Designing a minibinder for a Crp/Fnr family transcriptional regulator

The target is a Crp/Fnr family transcriptional regulator from Pseudomonadota.

Target sequence: MRDGRPIDDRQTDGGEAFRSVEAPHTPSKFLTRLTGPDRAALAALAASRRVPRGEAVFSAGGPGKHVYFLESGKIKICQPSPAGNEIILWFCLPGEIFGLAEVSHGGGRVVSAFACEESLVLSLSQKDFREFLATHPDTVMLSMQALSSRLRVLGEMVVNLVSDDANTRIAKLLLRLAARYGKREGGIVHLDLPLTHEEIANMVGTTRQTVTTVIGQFRRQGVLSIENRRIQIESEDLLTEISQAAAPPAKHRPGS

Starting binder: GFASYEEAKQAYKDSPILIARLQDLYRQLKEAEKSDSPASLARQKEVKNQMADTLMELMSKPQI

Modelled complex:
Amino acid sequence: MRDGRPIDDRQTDGGEAFRSVEAPHTPSKFLTRLTGPDRAALAALAASRRVPRGEAVFSAGGPGKHVYFLESGKIKICQPSPAGNEIILWFCLPGEIFGLAEVSHGGGRVVSAFACEESLVLSLSQKDFREFLATHPDTVMLSMQALSSRLRVLGEMVVNLVSDDANTRIAKLLLRLAARYGKREGGIVHLDLPLTHEEIANMVGTTRQTVTTVIGQFRRQGVLSIENRRIQIESEDLLTEISQAAAPPAKHRPGS
Amino acid sequence: GFASYEEAKQAYKDSPILIARLQDLYRQLKEAEKSDSPASLARQKEVKNQMADTLMELMSKPQI
């Protein structure tokens, strides 16, 4: 449960209203929710670390003794697959906490965190994090919200795999990314995420070739465009319509 | 994923219980903050520690 702060996309009546296009999806803004003194207190406890593009903040199988906060840059959280490739689970943007969901059974990480670009991270031992939480109880609720949000994303991925064709899964993925990470300017949603077609394929459980075909179809329909190797969603309405269409079973086509 | 369906089901069952406990502890904290008596301040400190410990337990549950 959130702490009651209005960060959703609905307007309130009777006063200053949040614009729905500027309300970020919850609960992505841990550091920005701290007061200046609380953020300074966190910074005094944490170690600062520059992570070059492509390098790991932590790796699966490695020790899980720290939590991290993203000061600048962009991080992707990945799970290794049995086939040896990496599956992107979510991205972390500036202000977000990550490294929460390491399993303490044996102390090893089950996911890796990679820098998508040069990033500045703050790290904090679990011991110091526990003490910070005990003196800043609102941050317990922010951390709980981050964990809950990740469970929802994982649950949606599972349901989509068993109930949707690849076309629909790609549309739903793009809508989720837009809601969580999109910047809205001039009626267009900009996804500043370094996603390749292979990475999209891994996230939705299909082939790279299928993703290339589907993205091409969406471009021709005016649903999205590609600019500087980034997806721009031109019409969320058309994308929503595609995501809600019940496709009849195909006789011979692998759809997923 | 999880090693088996039953393991996944158990992990998700435990996490909602801890989440509900955190929500209840937060409610207790806000109630205790209505007073500055020494008993209320001691209660506030106790609840804050319980919240931190409960979150650390939630973090230890398998998520994937």

Every structure and binding effect described here is predicted by computation rather than measured.

Design 1. With serine 60 to leucine, the binder likely ranks below the reference, the best design so far, which here is the starting sequence. Ser60, on the binder's second helix, only grazes target Val103. Leucine grazes Val103 and Gln126 without settling against either, so the swap may add hydrophobic surface that stays largely unburied.

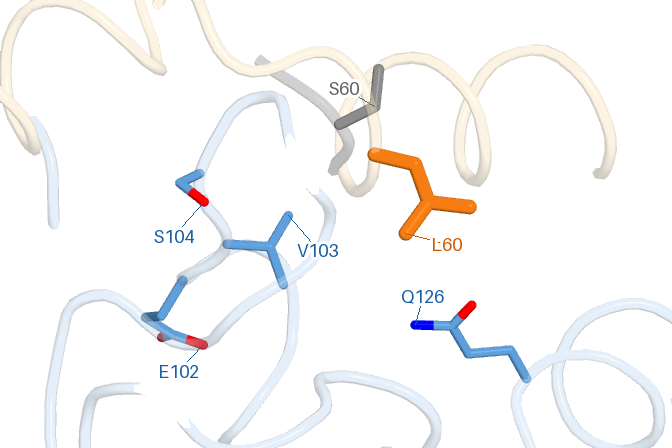
Serine 60 to leucine near target Val103 and Gln126, with the old side chain gray, the new one orange and target residues blue. The close-ups each come from a single predicted structure, whose polar contacts are dashed; the discussion ignores those that don't recur across predictions.

Design 2. The binder is changed by lysine 48 to isoleucine and isoleucine 64 to histidine, and what follows for predicted binding is severe impairment. In the reference, Lys48 on the second helix rests against target Pro137, and the terminal Ile64 lies on target Leu89 and Val111. The variant has no reliable pose, so its contacts cannot be read and neither swap can be singled out.

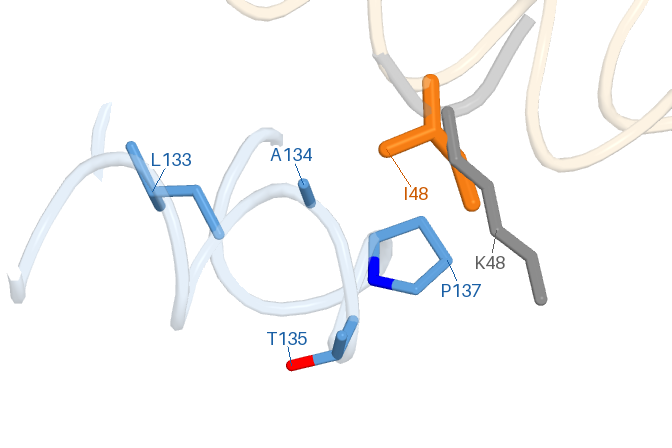
Lysine 48 to isoleucine near target Ala134 and Pro137, with the variant laid onto the earlier pose.

Design 3. Set against the reference, the leucine 58 to histidine variant is predicted to bind far less well. Leu58, on the second helix, meets target Leu147, and with histidine the model cannot place the binder with confidence. A polar ring is probably a poor substitute in this leucine-to-leucine contact.

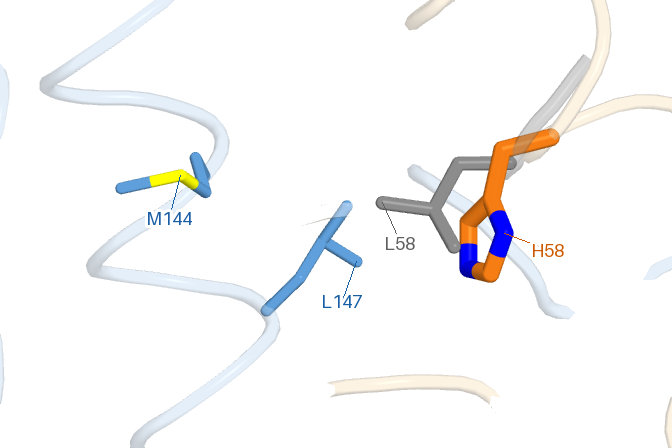
Leucine 58 to histidine beside target Met144 and Leu147.

Design 4. With tyrosine 26 to phenylalanine, the modelled association with the target seems to deteriorate. Tyr26, on the first helix, lies against target Met141 and hydrogen-bonds to Asp138. Phenylalanine keeps the packing but has no hydroxyl for the bond, which plausibly explains the decline. Binder Tyr12 also loses touch with target Leu151.

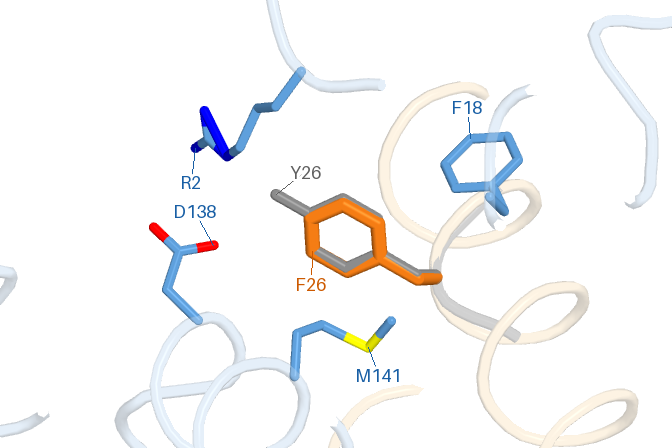
Tyrosine 26 to phenylalanine near target Asp138 and Met141, with the old binder laid onto the new pose.

Design 5. With proline 16 to lysine, predicted affinity rises, and this design becomes the reference. Neither side chain makes a lasting target contact, but the pose shifts and binder Gln23 comes to rest on target Met144. The benefit may be indirect: proline lacks a backbone NH and restricts local geometry, so replacing it could let the first helix sit more favorably.

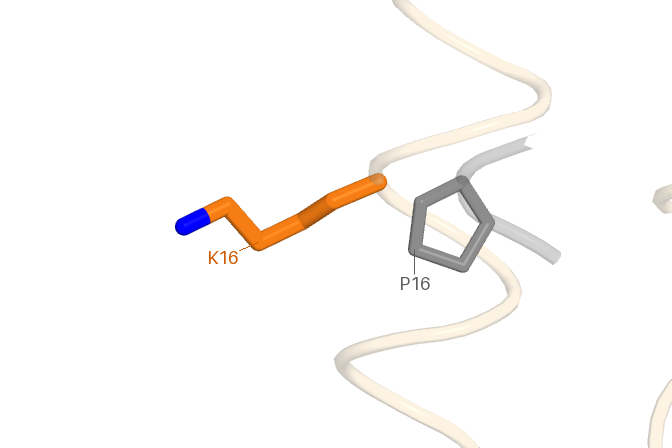
Proline 16 to lysine, with no target residue close enough to draw.

Design 6. With lysine 34 to valine and leucine 55 to tyrosine, the binder likely ranks far below the reference. Position 34, on the first helix, stays clear of the target. Leu55, on the second, nestles among target Phe129, Leu133, Val140, Ser143 and Met144. Tyrosine adds a hydrogen bond to Ser143 but gives up Met144, and in the shifted pose binder Asn49 loses its hydrogen bonds to target Arg130. A new salt bridge from binder Lys30 to target Asp138 does not rescue the design. Crowding by tyrosine is plausible, though Val34 may share the blame.

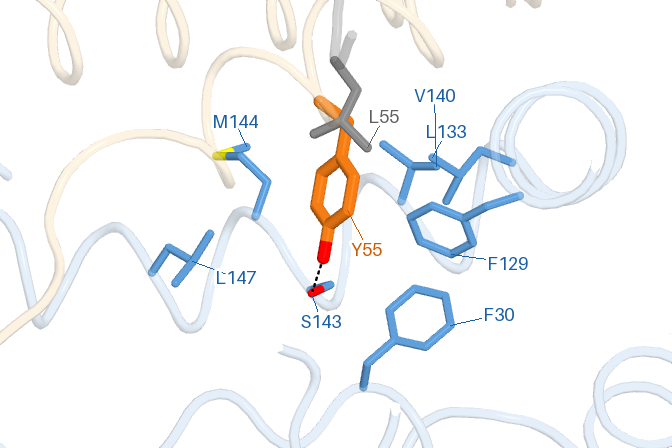
Leucine 55 to tyrosine among target Phe129, Leu133, Val140, Ser143 and Met144.

Design 7. The swap is aspartate 36 to glutamate, and no net effect on binding is predicted. Both residues sit in the loop between the binder's helices, carry the same charge and make no persistent target contact. Binder Ile64 picks up target Trp90 without evident benefit, and the reference stays.

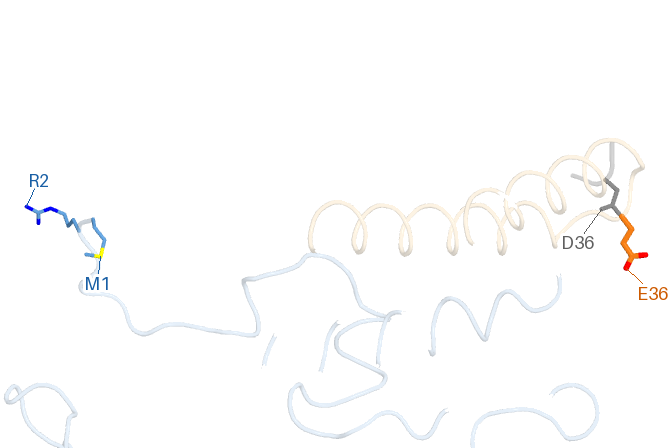
Aspartate 36 to glutamate near target Met1 and Arg2.

Design 8. The variant with asparagine 49 to tyrosine and glutamine 63 to glycine is indistinguishable from the reference in computed binding. On the second helix, Asn49 hydrogen-bonds to target Arg130, whereas tyrosine lies across Arg130, Glu131 and Ala134 and bonds to Glu131. In the tail, Gln63's packing against target Ala101 gives way to a backbone hydrogen bond from Gly63 to Arg150. The pose shifts, and gains and losses appear to cancel, so neither swap is kept.

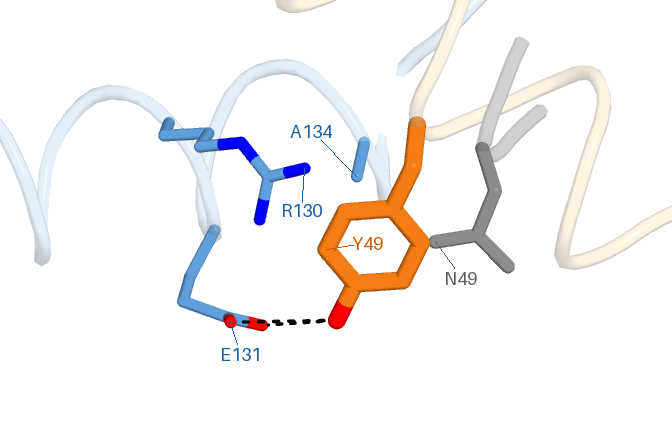
Asparagine 49 to tyrosine beside target Arg130, Glu131 and Ala134.

Design 9. With leucine 22 to alanine and methionine 59 to phenylalanine, the predicted association deteriorates sharply. Leu22, on the first helix, touches target Val140 and Met144, while alanine reaches only Met144. On the second helix, Phe59 keeps methionine's contacts with target Leu100 and Phe129 and adds Leu147. The pose moves, and binder Ala52 comes away from target Arg130. A gap left by alanine, crowding by the rigid ring, or both could be responsible.

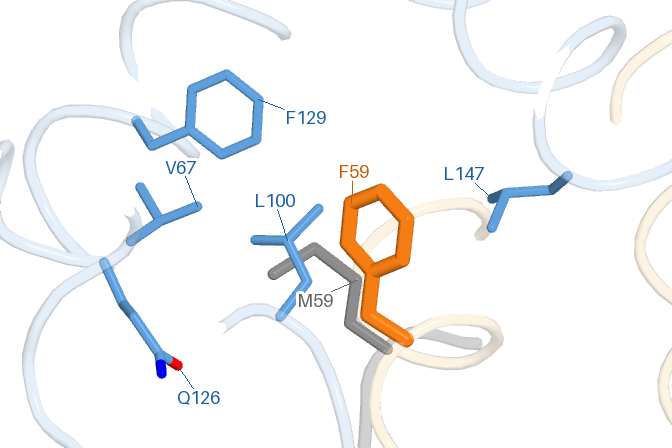
Methionine 59 to phenylalanine among target Leu100, Phe129 and Leu147.

Design 10. With asparagine 49 to tyrosine alone, predicted affinity stays where it was. Tyrosine again trades the hydrogen bonds to target Arg130 for broader packing and a bond to Glu131. As the pose shifts, binder Tyr5 reaches target Val162, and binder Tyr12 reaches Leu154 and Gly155. More contact does not automatically make a better design, and the reference is unchanged.

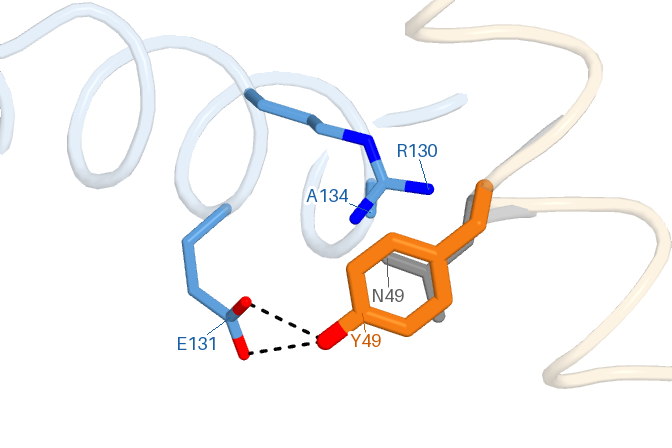
Asparagine 49 to tyrosine near target Arg130, Glu131 and Ala134, with the old binder laid onto the new pose.

Design 11. With isoleucine 19 to tyrosine and glutamine 23 to lysine, the binder likely ranks alongside the reference. Both first-helix positions keep their contact with target Met144, and Tyr19 also leans on target Ser148 and hydrogen-bonds to its backbone. The new bond may only repay the cost of taking its partners out of water. The pair is not carried forward.

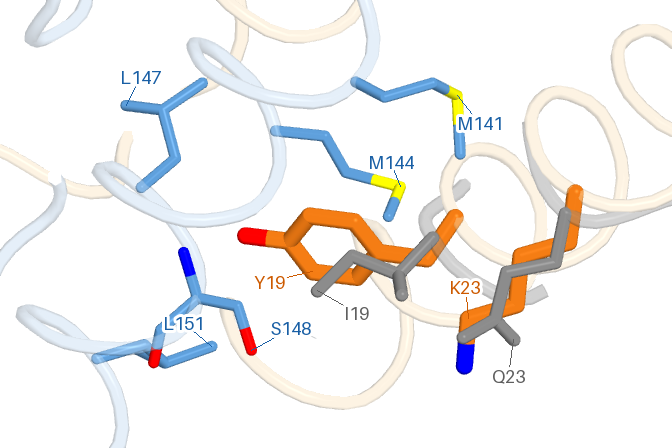
Isoleucine 19 to tyrosine and glutamine 23 to lysine near target Met144 and Ser148.

Design 12. The binder is changed by tyrosine 26 to isoleucine and lysine 48 to valine, and the expected result is a large loss of binding. No trustworthy pose emerges. Isoleucine cannot make Tyr26's hydrogen bond to target Asp138, and valine is much shorter than the lysine that reaches target Pro137. As in design 2, position 48 receives a beta-branched residue, which helices tend to disfavor, but neither design isolates that swap.

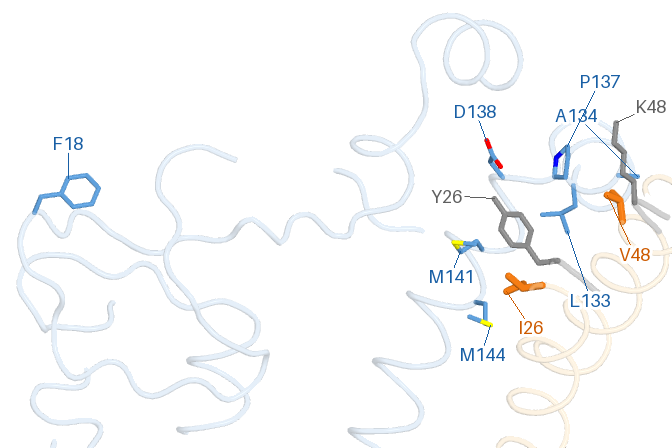
Tyrosine 26 to isoleucine and lysine 48 to valine near target Pro137, Asp138 and Met141.

Design 13. Tyrosine 26 to phenylalanine, now made with Lys16 in place, gives modelled binding inferior to that of the reference. The pose shifts, and the ring keeps target Met141 while the hydrogen bond to Asp138 disappears. Seeing this in both backgrounds strengthens the inference that the hydroxyl matters.

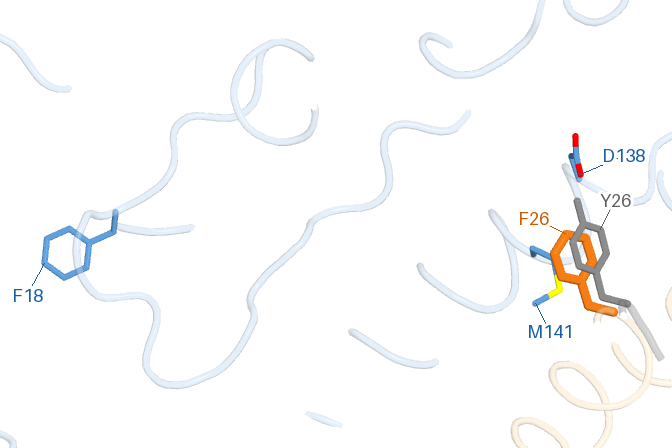
Tyrosine 26 to phenylalanine beside target Asp138 and Met141.

Design 14. With leucine 22 to phenylalanine, the computed association seems to deteriorate badly. Leu22 fits against target Val140 and Met144, but the variant yields no dependable placement. The ring may be too bulky. Together with the alanine in design 9, which had a companion swap, this suggests a site suited to a medium-sized side chain.

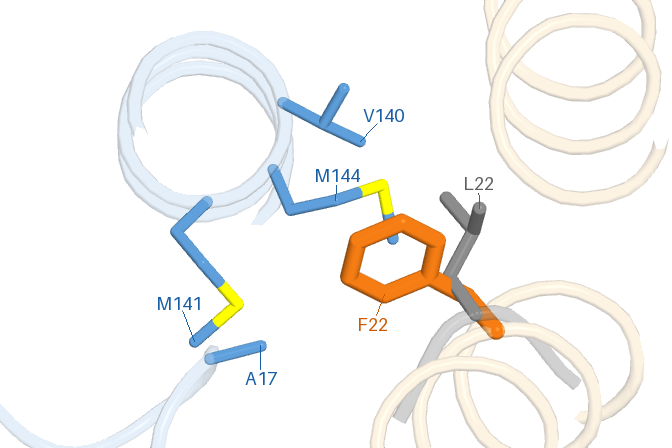
Leucine 22 to phenylalanine near target Val140, Met141 and Met144.

Design 15. With asparagine 49 to tyrosine and proline 62 to methionine, predicted affinity rises, and both swaps enter the reference. Tyr49 again covers target Arg130, Glu131 and Ala134. Pro62, at the end of the second helix, has no stable target contact, whereas methionine reaches Leu147, Arg150 and Leu151. The pose shifts, bringing binder Ser15 onto target Leu151 and drawing binder Leu55 off Met144. Since Tyr49 alone is neutral in design 10, the gain probably comes from Met62 covering this largely hydrophobic patch, though it may need Tyr49 alongside.

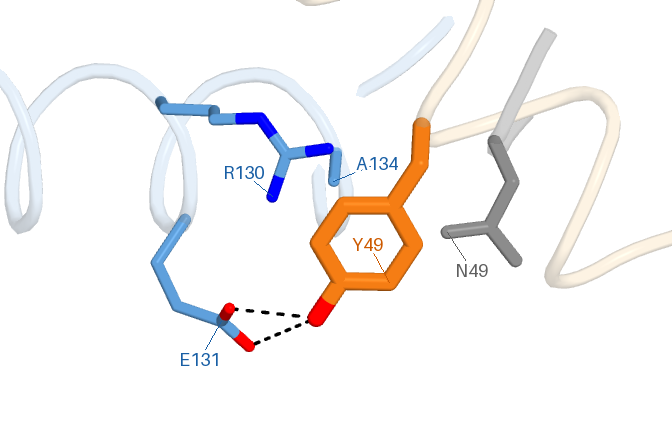
Asparagine 49 to tyrosine against target Arg130, Glu131 and Ala134.

Design 16. With serine 15 to isoleucine, the binder likely ranks below the reference. Either side chain on the first helix touches target Leu151, so the extra bulk finds no new partner. Binder Leu55 regains target Met144, but binder Ser60 and Ile64 lose hydrogen bonds to the backbone of target Ala101 and Gly99, respectively. Those losses may explain the decline, though the contacts do not show how the swap causes them.

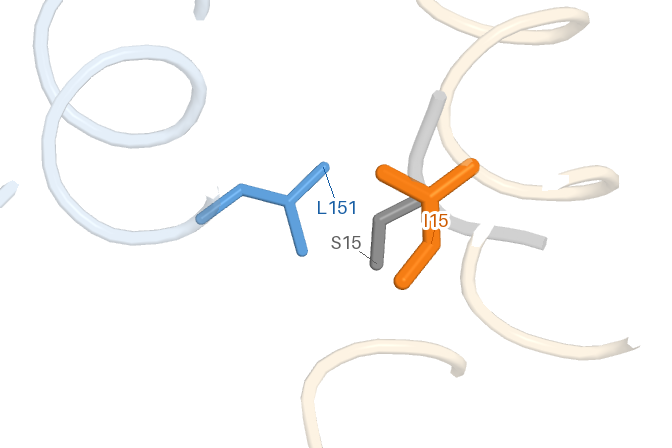
Serine 15 to isoleucine beside target Leu151.

The best design is design 15, which carries proline 16 to lysine, asparagine 49 to tyrosine and proline 62 to methionine. It is predicted to bind far better than the starting binder, with a confidently modelled interface.

Final binder: GFASYEEAKQAYKDSKILIARLQDLYRQLKEAEKSDSPASLARQKEVKYQMADTLMELMSKMQI

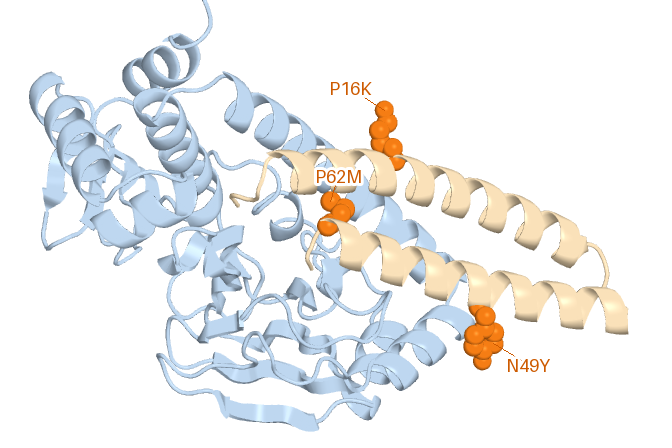
The final complex, with the target pale blue, the binder pale orange and the side chains that differ from the start as orange spheres.

The predictions favor a binder that covers the target's hydrophobic helical surface, from Phe129 to Leu151, with medium-sized nonpolar side chains. In the final model, binder Leu22 meets target Met144, Leu55 meets Leu133 and Val140, Leu58 meets Leu147, and Met59 reaches Leu100 and Phe129. A flexible methionine at binder position 62 extends this cover to Leu151.

Around that core, the models favor tyrosine at binder position 26 for its bond to target Asp138, and serine at position 60, which joins the Ile64 backbone in bonding to the target's Gly99 to Ala101 loop. Binder Asp53 keeps its salt bridge to target Arg130, though it is never varied. Position 49 accepts asparagine or tyrosine, and position 16 does better with lysine than proline.

The predictions argue against phenylalanine at binder positions 22 and 26, histidine at 58, leucine at 60 and isoleucine at 15. Alanine at 22, beta-branched residues at 48, tyrosine at 55 and phenylalanine at 59 also call for caution, although each appears only alongside another swap.